The binder covers a largely acidic surface of a DUF6968 domain-containing protein from Streptomyces, where a strand runs between exposed loops and a helix. The binder is a nanobody, numbered sequentially along its chain rather than by an antibody scheme.

Target: MKNHAVIATRRLEAVARDGATFPVTLQLGAPYPDPDPAGDWICPCRLDGLSETTYEIHGVDGIQALALAADVLGSRLTEAAQDRGLTFTWGGESGLSASEVLLRPHTAGR

Starting nanobody: EVQLVESGGGLVQPGGSLRLSCAASGRIYWFYAMGWFRQAPGQEREFVALIRLRRGRTDYSDSAKGRFTISRDNAKNTVYLQMNSLKPEDTGVYFCAAPLSRSLSDTYWGQGTQVTVSS

This is the structural model for those sequences.
Amino acid sequence: MKNHAVIATRRLEAVARDGATFPVTLQLGAPYPDPDPAGDWICPCRLDGLSETTYEIHGVDGIQALALAADVLGSRLTEAAQDRGLTFTWGGESGLSASEVLLRPHTAGR
Amino acid sequence: EVQLVESGGGLVQPGGSLRLSCAASGRIYWFYAMGWFRQAPGQEREFVALIRLRRGRTDYSDSAKGRFTISRDNAKNTVYLQMNSLKPEDTGVYFCAAPLSRSLSDTYWGQGTQVTVSS
């Protein structure tokens, strides 16, 4: 993430239709005020392994920008699953929907 | 999933008016803005107008300023483009757009509505 501090990450494994796997890293950056005098805040976020884009998500304040950025990450995972036939694993757990990937409790030792 | 559906296009004489509508469904609160781009045959898609979703600030192309007005119905997730004093050069397919950020690199597009300005 260029020019912005990363404040949270999660590493996933994407699994293609042919069984091949590759890493996908979710990143959230620190929300910052938009230099435009409109007064928005911007939260940068990325899905390394799925996209080269750094998304710059706007909110009325840093809390909203951050929350919306996390929600966008989930939506982009869902789109990739549908468009490219991917499934995701996290912590050894497979078959997760995009929203489950972000919110699912860790299930270590099951 | 976001879907954008345009309506209100048609045939109009020079000097006439049209009002375009874009109804959005899904999680539109992610978007930086909603607005309109247009494309004439053989031309690149060009910016017409945007309304920013957080605070309602509007932006217009030079060709739209003074003739077109973008507005939003907060309750209906619908954006309008009031087009007055239409000229033949305004002819084209008008696309509703919902960019995720100011960069416009990630933009959701509608299917377009035809506007034809001719005698």
């Amino acid at each position: 993430m260029k020019n912005h501090a990363v404040i949270a990450t999660r590493r996933l494994e994407a699994v293609a239709r042919d069984g091949a796997t590759f890493p996908v890293t979710l990143q959230l950056g620190a929300p910052y005020p938009d230099p435009d005098p409109a007064g928005d805040w911007i939260c940068p976020c990325r899905l390394d392994g799925l996209s080269e884009t750094t998304y710059e998500i706007h909110g009325v304040d840093g809390i909203q920008a951050l929350a919306l950025a996390a929600d966008v990450l989930g939506s982009r995972l869902t789109e990739a699953a549908q468009d490219r036939g991917l499934t995701f694993t996290w912590g050894g757990e497979s078959g997760l929907s995009a929203s489950e990937v972000l919110l699912r409790p860790h299930t270590a030792g099951r | 999933e976001v879907q954008l559906v345009e309506s209100g296009g048609g045939l109009v004489q020079p000097g006439g008016s049209l009002r375009l509508s874009c109804a959005a469904s899904g999680r539109i609160y992610w978007f930086y803005a909603m607005g309109w781009f247009r494309q004439a045959p053989g031309q690149e898609r060009e910016f017409v107008a945007l309304i920013r979703l957080r605070r309602g600030r509007t932006d217009y192309s030079d060709s739209a300023k003074g003739r077109f007005t973008i507005s939003r119905d907060n309750a209906k997730n619908t954006v309008y483009l009031q087009m007055n004093s239409l000229k033949p050069e305004d002819t084209g397919v008008y696309f509703c757009a919902a960019p995720l950020s100011r960069s416009l690199s990630d933009t959701y597009w509608g299917q377009g509505t035809q506007v034809t300005v001719s005698s």

CDR1 lies along the target's helix near D71, CDR2 faces the target's D36–D40 loop, and CDR3 crosses its Y55–H58 strand. Every structure and outcome here comes from prediction, with nothing measured at the bench. Each variant is made from, and compared with, the working design, initially the starting nanobody. Mutations always refer to the binder.

R55S+R102K ranks about level with the start and is not kept. In CDR2, serine gives up arginine's salt bridge to target D40 and its hydrogen bonds to the loop backbone. In CDR3, lysine keeps the bridge to target D34 and adds D36 and H58, so loss and gain may cancel.

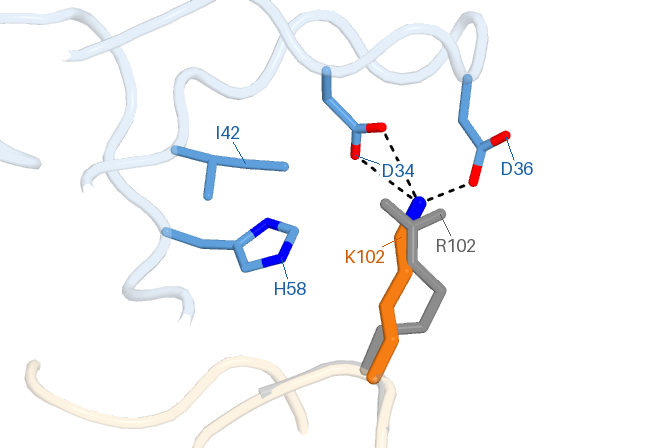
R102K beside target D34, D36 and H58, with the old side chain gray, the new one orange and target residues blue. Here and below, any dashes link polar atoms that lie close in one sampled model; the discussion ignores those that don't recur across predictions.

With R27K+R102K, predicted binding is stronger, and this becomes the working design. Both lysines preserve their salt bridges and add packing: binder K27 against target D71, binder K102 against target H58. The slimmer lysine tip may fit these sites better, though neither mutation is tested alone.

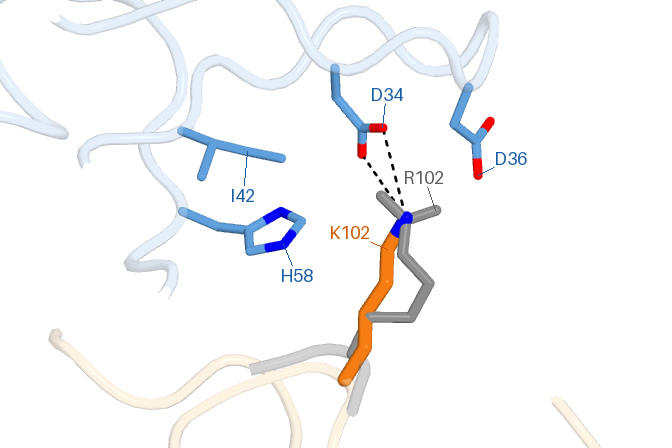
R102K with target D34, D36 and H58.

K102N+D106S ranks lower and is dropped. The neutral replacements cannot form CDR3's salt bridges to target D34 and R76. The model finds no reliable placement for this variant, so its contacts are unknown.

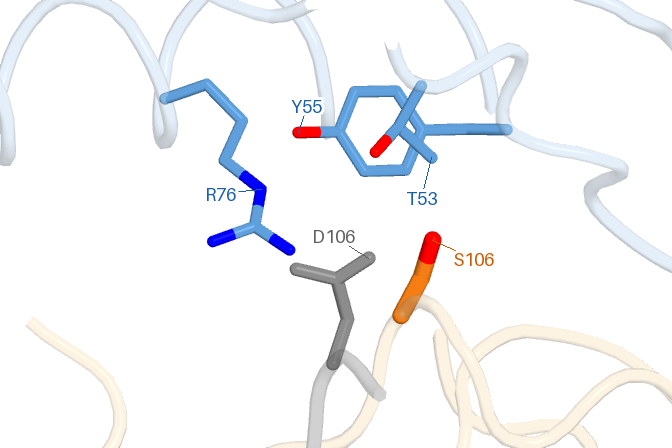
D106S with target T53, Y55 and R76.

Y32D+R54I leaves predicted binding essentially unchanged, so the working design stands. Aspartate still meets target H58 from CDR1, while isoleucine loses arginine's hydrogen bond to that residue's backbone and only grazes D40, G59 and V60. New hydrogen bonds elsewhere may compensate.

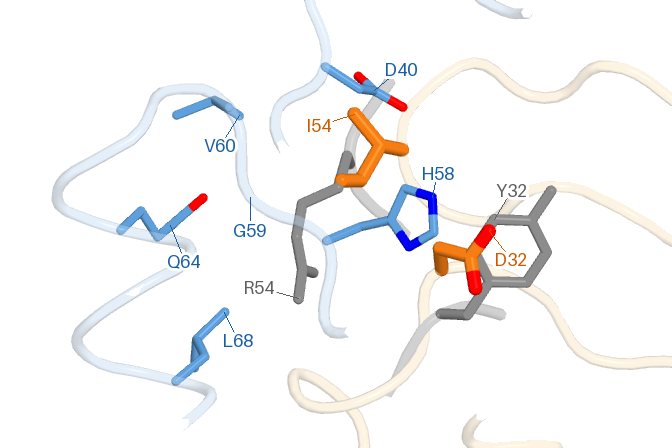
R54I and Y32D with target D40, H58, G59 and V60.

Y29W+R57W makes little computed difference and is set aside. Binder W29 loses tyrosine's hydrogen bond to target D71 and most contact with L68. Binder W57 rests on target A38 without arginine's bridge to D36, which binder K102 now reaches instead.

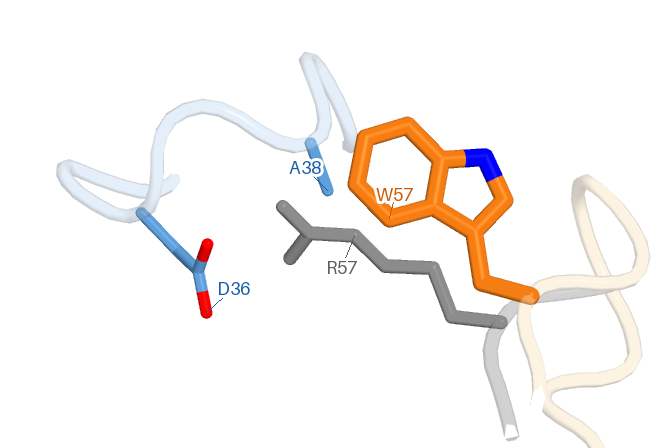
R57W with target D36 and A38.

R52Y+L100P holds about the same rank and is not adopted. CDR2 loses a salt bridge to target D36, CDR3 loses leucine's packing on target Y55 and I57, and even binder K27's bridge disappears. Binder W30 newly touches target I57 and R76, but the contacts do not fully explain the tolerance.

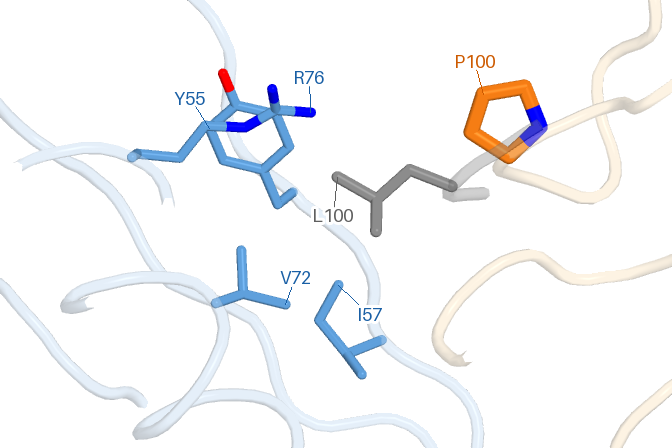
L100P with target Y55, I57, V72 and R76.

For R55Y+L100A, predicted binding is much weaker, and the pair is discarded without a dependable structure. Tyrosine cannot reproduce arginine's charged grip on the target's D40 loop, and alanine shortens the side chain that covered the strand. Each position tolerated an earlier substitution, so these particular replacements, or the double loss, may be responsible.

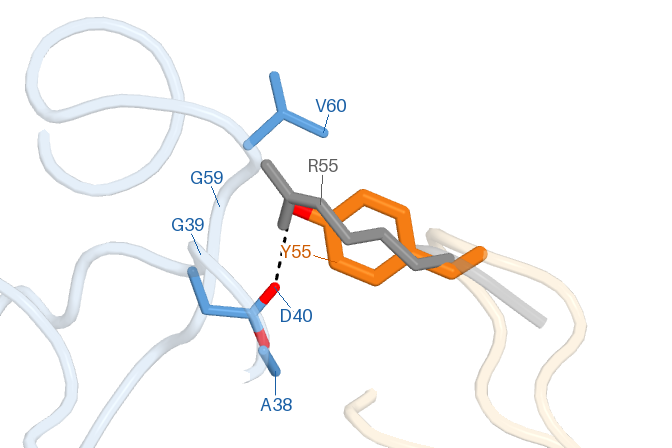
R55Y with target A38, G39, D40 and V60.

Y29G+Y32F is computed to be roughly neutral and is not retained. Glycine gives up the hydrogen bond to target D71 and hardly reaches L68. Phenylalanine packs on target H58 as tyrosine does, suggesting that the hydroxyl at binder position 32 is dispensable.

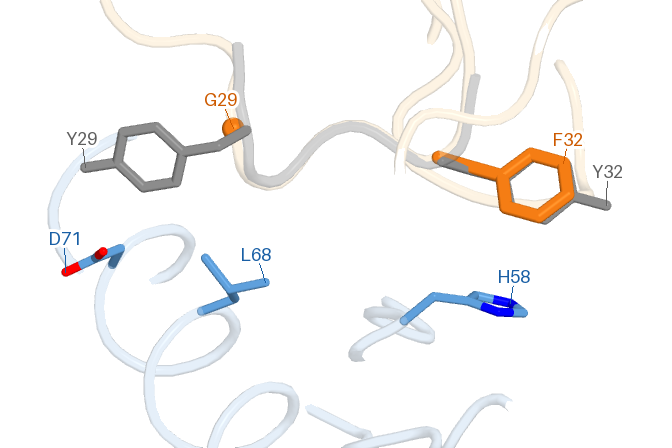
Y32F and Y29G with target H58, L68 and D71.

Y29S+Y108P also ranks alongside the working design, which stays. Serine only brushes target L68, proline drops CDR3's hydrogen bond to target E79, and binder D106 loses target Y55 and R76. None of these contacts appears essential here.

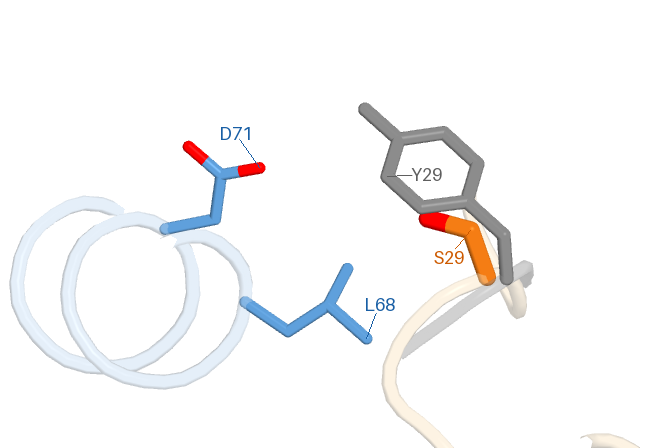
Y29S with target L68 and D71.

I28T+W30Q is computed to be favorable and is carried forward. Binder position 28 has no stable contact either way. Tryptophan at 30 lay across the target's helix from L68 to S75; glutamine still packs on D71 and V72, keeps the hydrogen bond to D71, and adds bonds to its backbone and to S75. A flexible amide plausibly suits this partly polar surface.

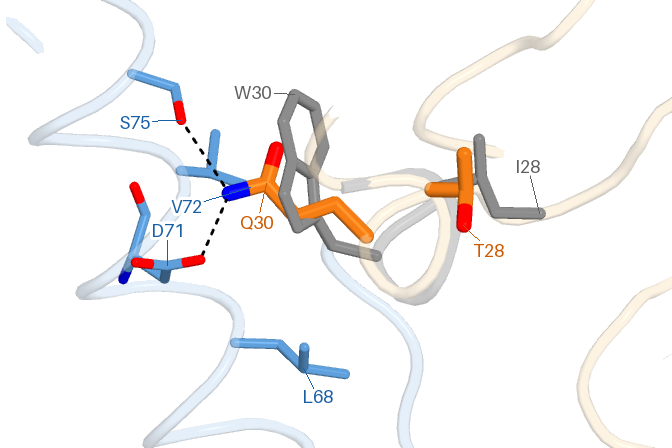
W30Q and I28T with target L68, D71, V72 and S75.

Y32F+R54L brings no clear change in rank and is left behind. Phenylalanine again sits on target H58. Leucine packs on target H58 and G59 without arginine's backbone hydrogen bond, so binder position 54 seems not to require a charge.

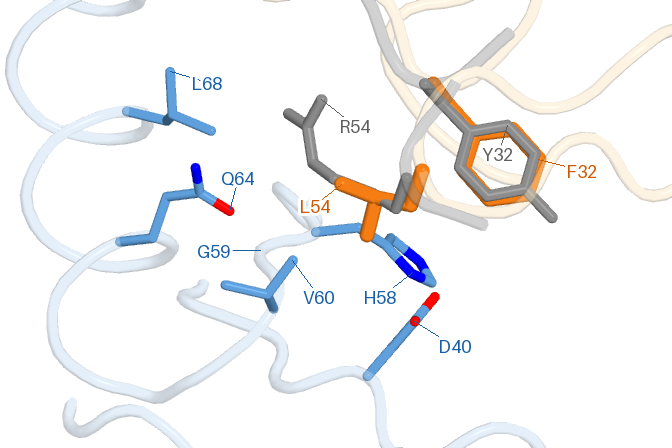
R54L and Y32F with target H58, G59 and V60.

S101A+D106V ranks higher and becomes the working design. Alanine makes lighter contact with target E56 than serine did. Valine gives up the salt bridge to target R76 but still packs on Y55 and R76, while binder L100 gains target V72. A compact nonpolar group may suit the tyrosine ring better than a carboxylate, which is costly to strip of water.

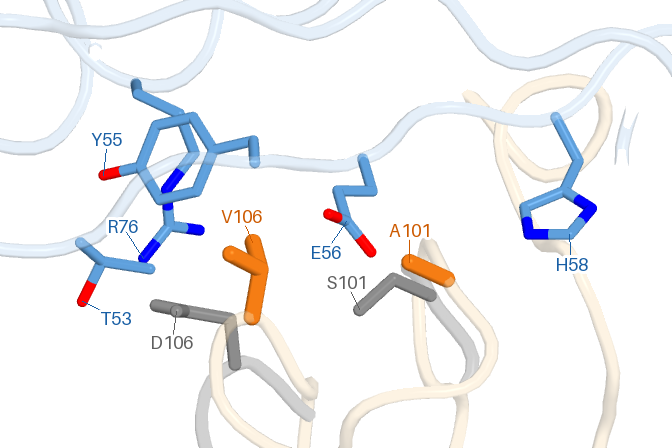
D106V and S101A with target Y55, E56 and R76.

K27G+V106M is computed to be strongly unfavorable and is dropped. Glycine removes the charge paired with target D71, and methionine puts a longer chain where valine met target Y55 and R76. With no trustworthy pose, the cause remains open.

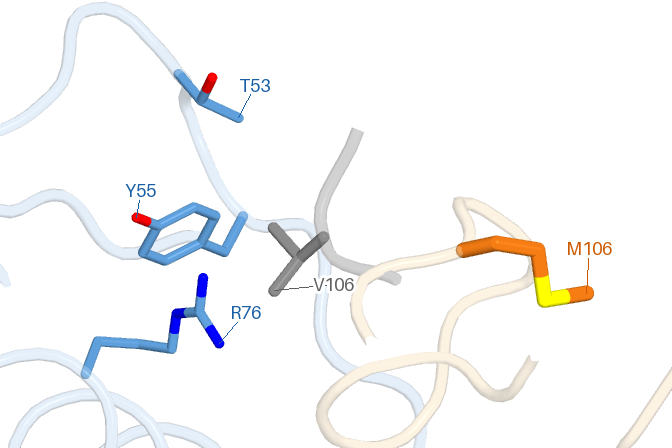
V106M with target Y55 and R76, the variant overlaid on the earlier design's pose.

Predicted binding is far weaker for K27N+Y32W, which is not kept. Asparagine trades the salt bridge to target D71 for a hydrogen bond to S75, while tryptophan keeps its packing on target H58 and adds a hydrogen bond. The lost charge is a plausible cause, although that bridge vanished harmlessly in R52Y+L100P, and tryptophan's bulk could also matter.

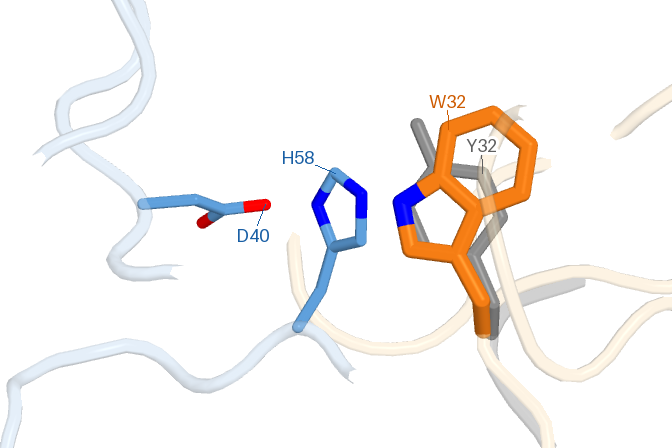
Y32W with target D40 and H58.

T28I+R57H gives stronger predicted binding and is adopted. The restored isoleucine, like threonine, makes no lasting contact. Arginine at binder position 57 no longer had a steady partner, whereas histidine packs on target A38, and binder R54 regains target D40 and H58. The compact ring may help seat CDR2.

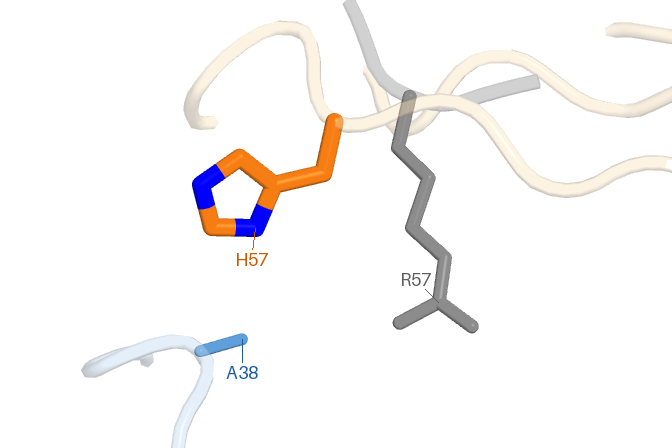
R57H with target A38.

H57R+V106D ranks far lower, and the working design stays. Arginine scarcely reaches target A38, while aspartate keeps contact with target Y55 and recovers the bridge to R76. Undoing both mutations supports the value of at least one, and shows that an extra salt bridge need not bring a better prediction.

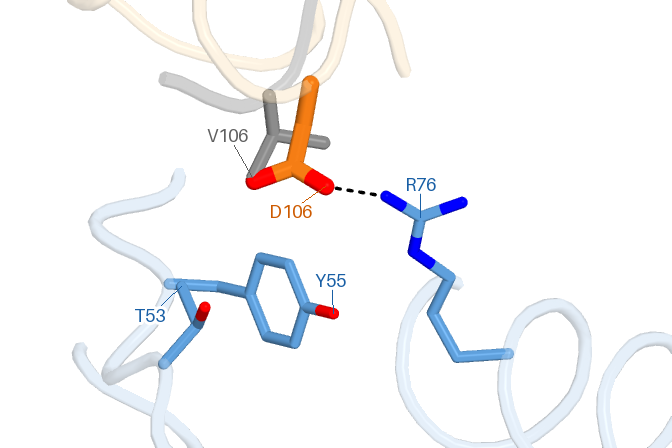
V106D with target T53, Y55 and R76.

With K27R+R55M, predicted binding is much weaker, and the variant is set aside. The binder shifts, and arginine at 27 finds no stable partner despite its charge. Methionine touches target A38 but loses the backbone hydrogen bonds and the bridge to D40, which binder R54 takes over. Losing polar contacts on both the helix and the loop may explain the drop.

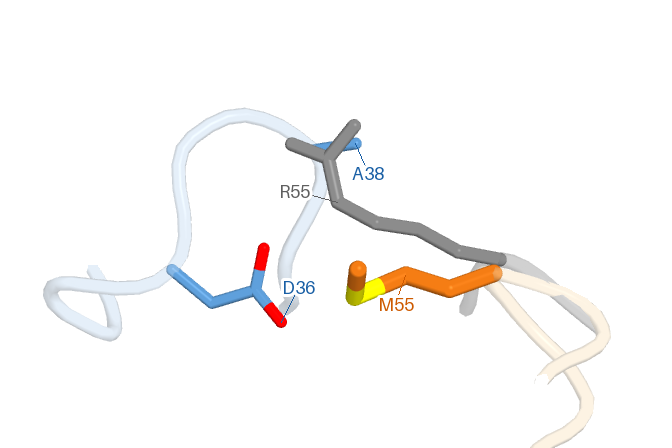
R55M with target D36 and A38, the old binder overlaid on the new pose.

The best design overall carries R27K+W30Q+R57H+S101A+R102K+D106V. It ranks far above the start, and its interface is predicted with confidence.

Final nanobody: EVQLVESGGGLVQPGGSLRLSCAASGKIYQFYAMGWFRQAPGQEREFVALIRLRRGHTDYSDSAKGRFTISRDNAKNTVYLQMNSLKPEDTGVYFCAAPLAKSLSVTYWGQGTQVTVSS

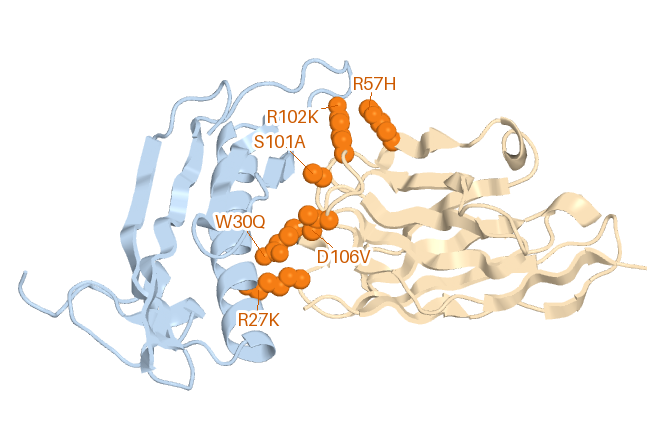
The final complex, with the target pale blue, the binder pale orange and side chains that differ from the start as orange spheres.

Since mutations come in pairs, preferences at single positions are inferences. On the target's helix, the predictions favor lysine at binder position 27 for D71, and glutamine at 30 for hydrogen bonds to D71 and S75. For the target's acidic loop residues, they favor lysine at 102 against D34 and D36, arginine at 55 against D40 and the nearby backbone, and histidine at 57 on A38. Along the target's strand, they favor compact side chains: valine at 106 on Y55 and alanine at 101 beside E56. Leucine at 100 covers the target's Y55, I57 and V72, though proline is tolerated there.

Binder positions 29, 52, 54 and 108 appear permissive, as does 32 with aspartate or phenylalanine. The predictions argue against replacing K27, putting tyrosine or methionine at 55, neutralizing 102, and using methionine, serine or aspartate at 106, at least in the pairings tried. Overall they favor well-placed positive charges and snug neutral contacts over simply adding salt bridges.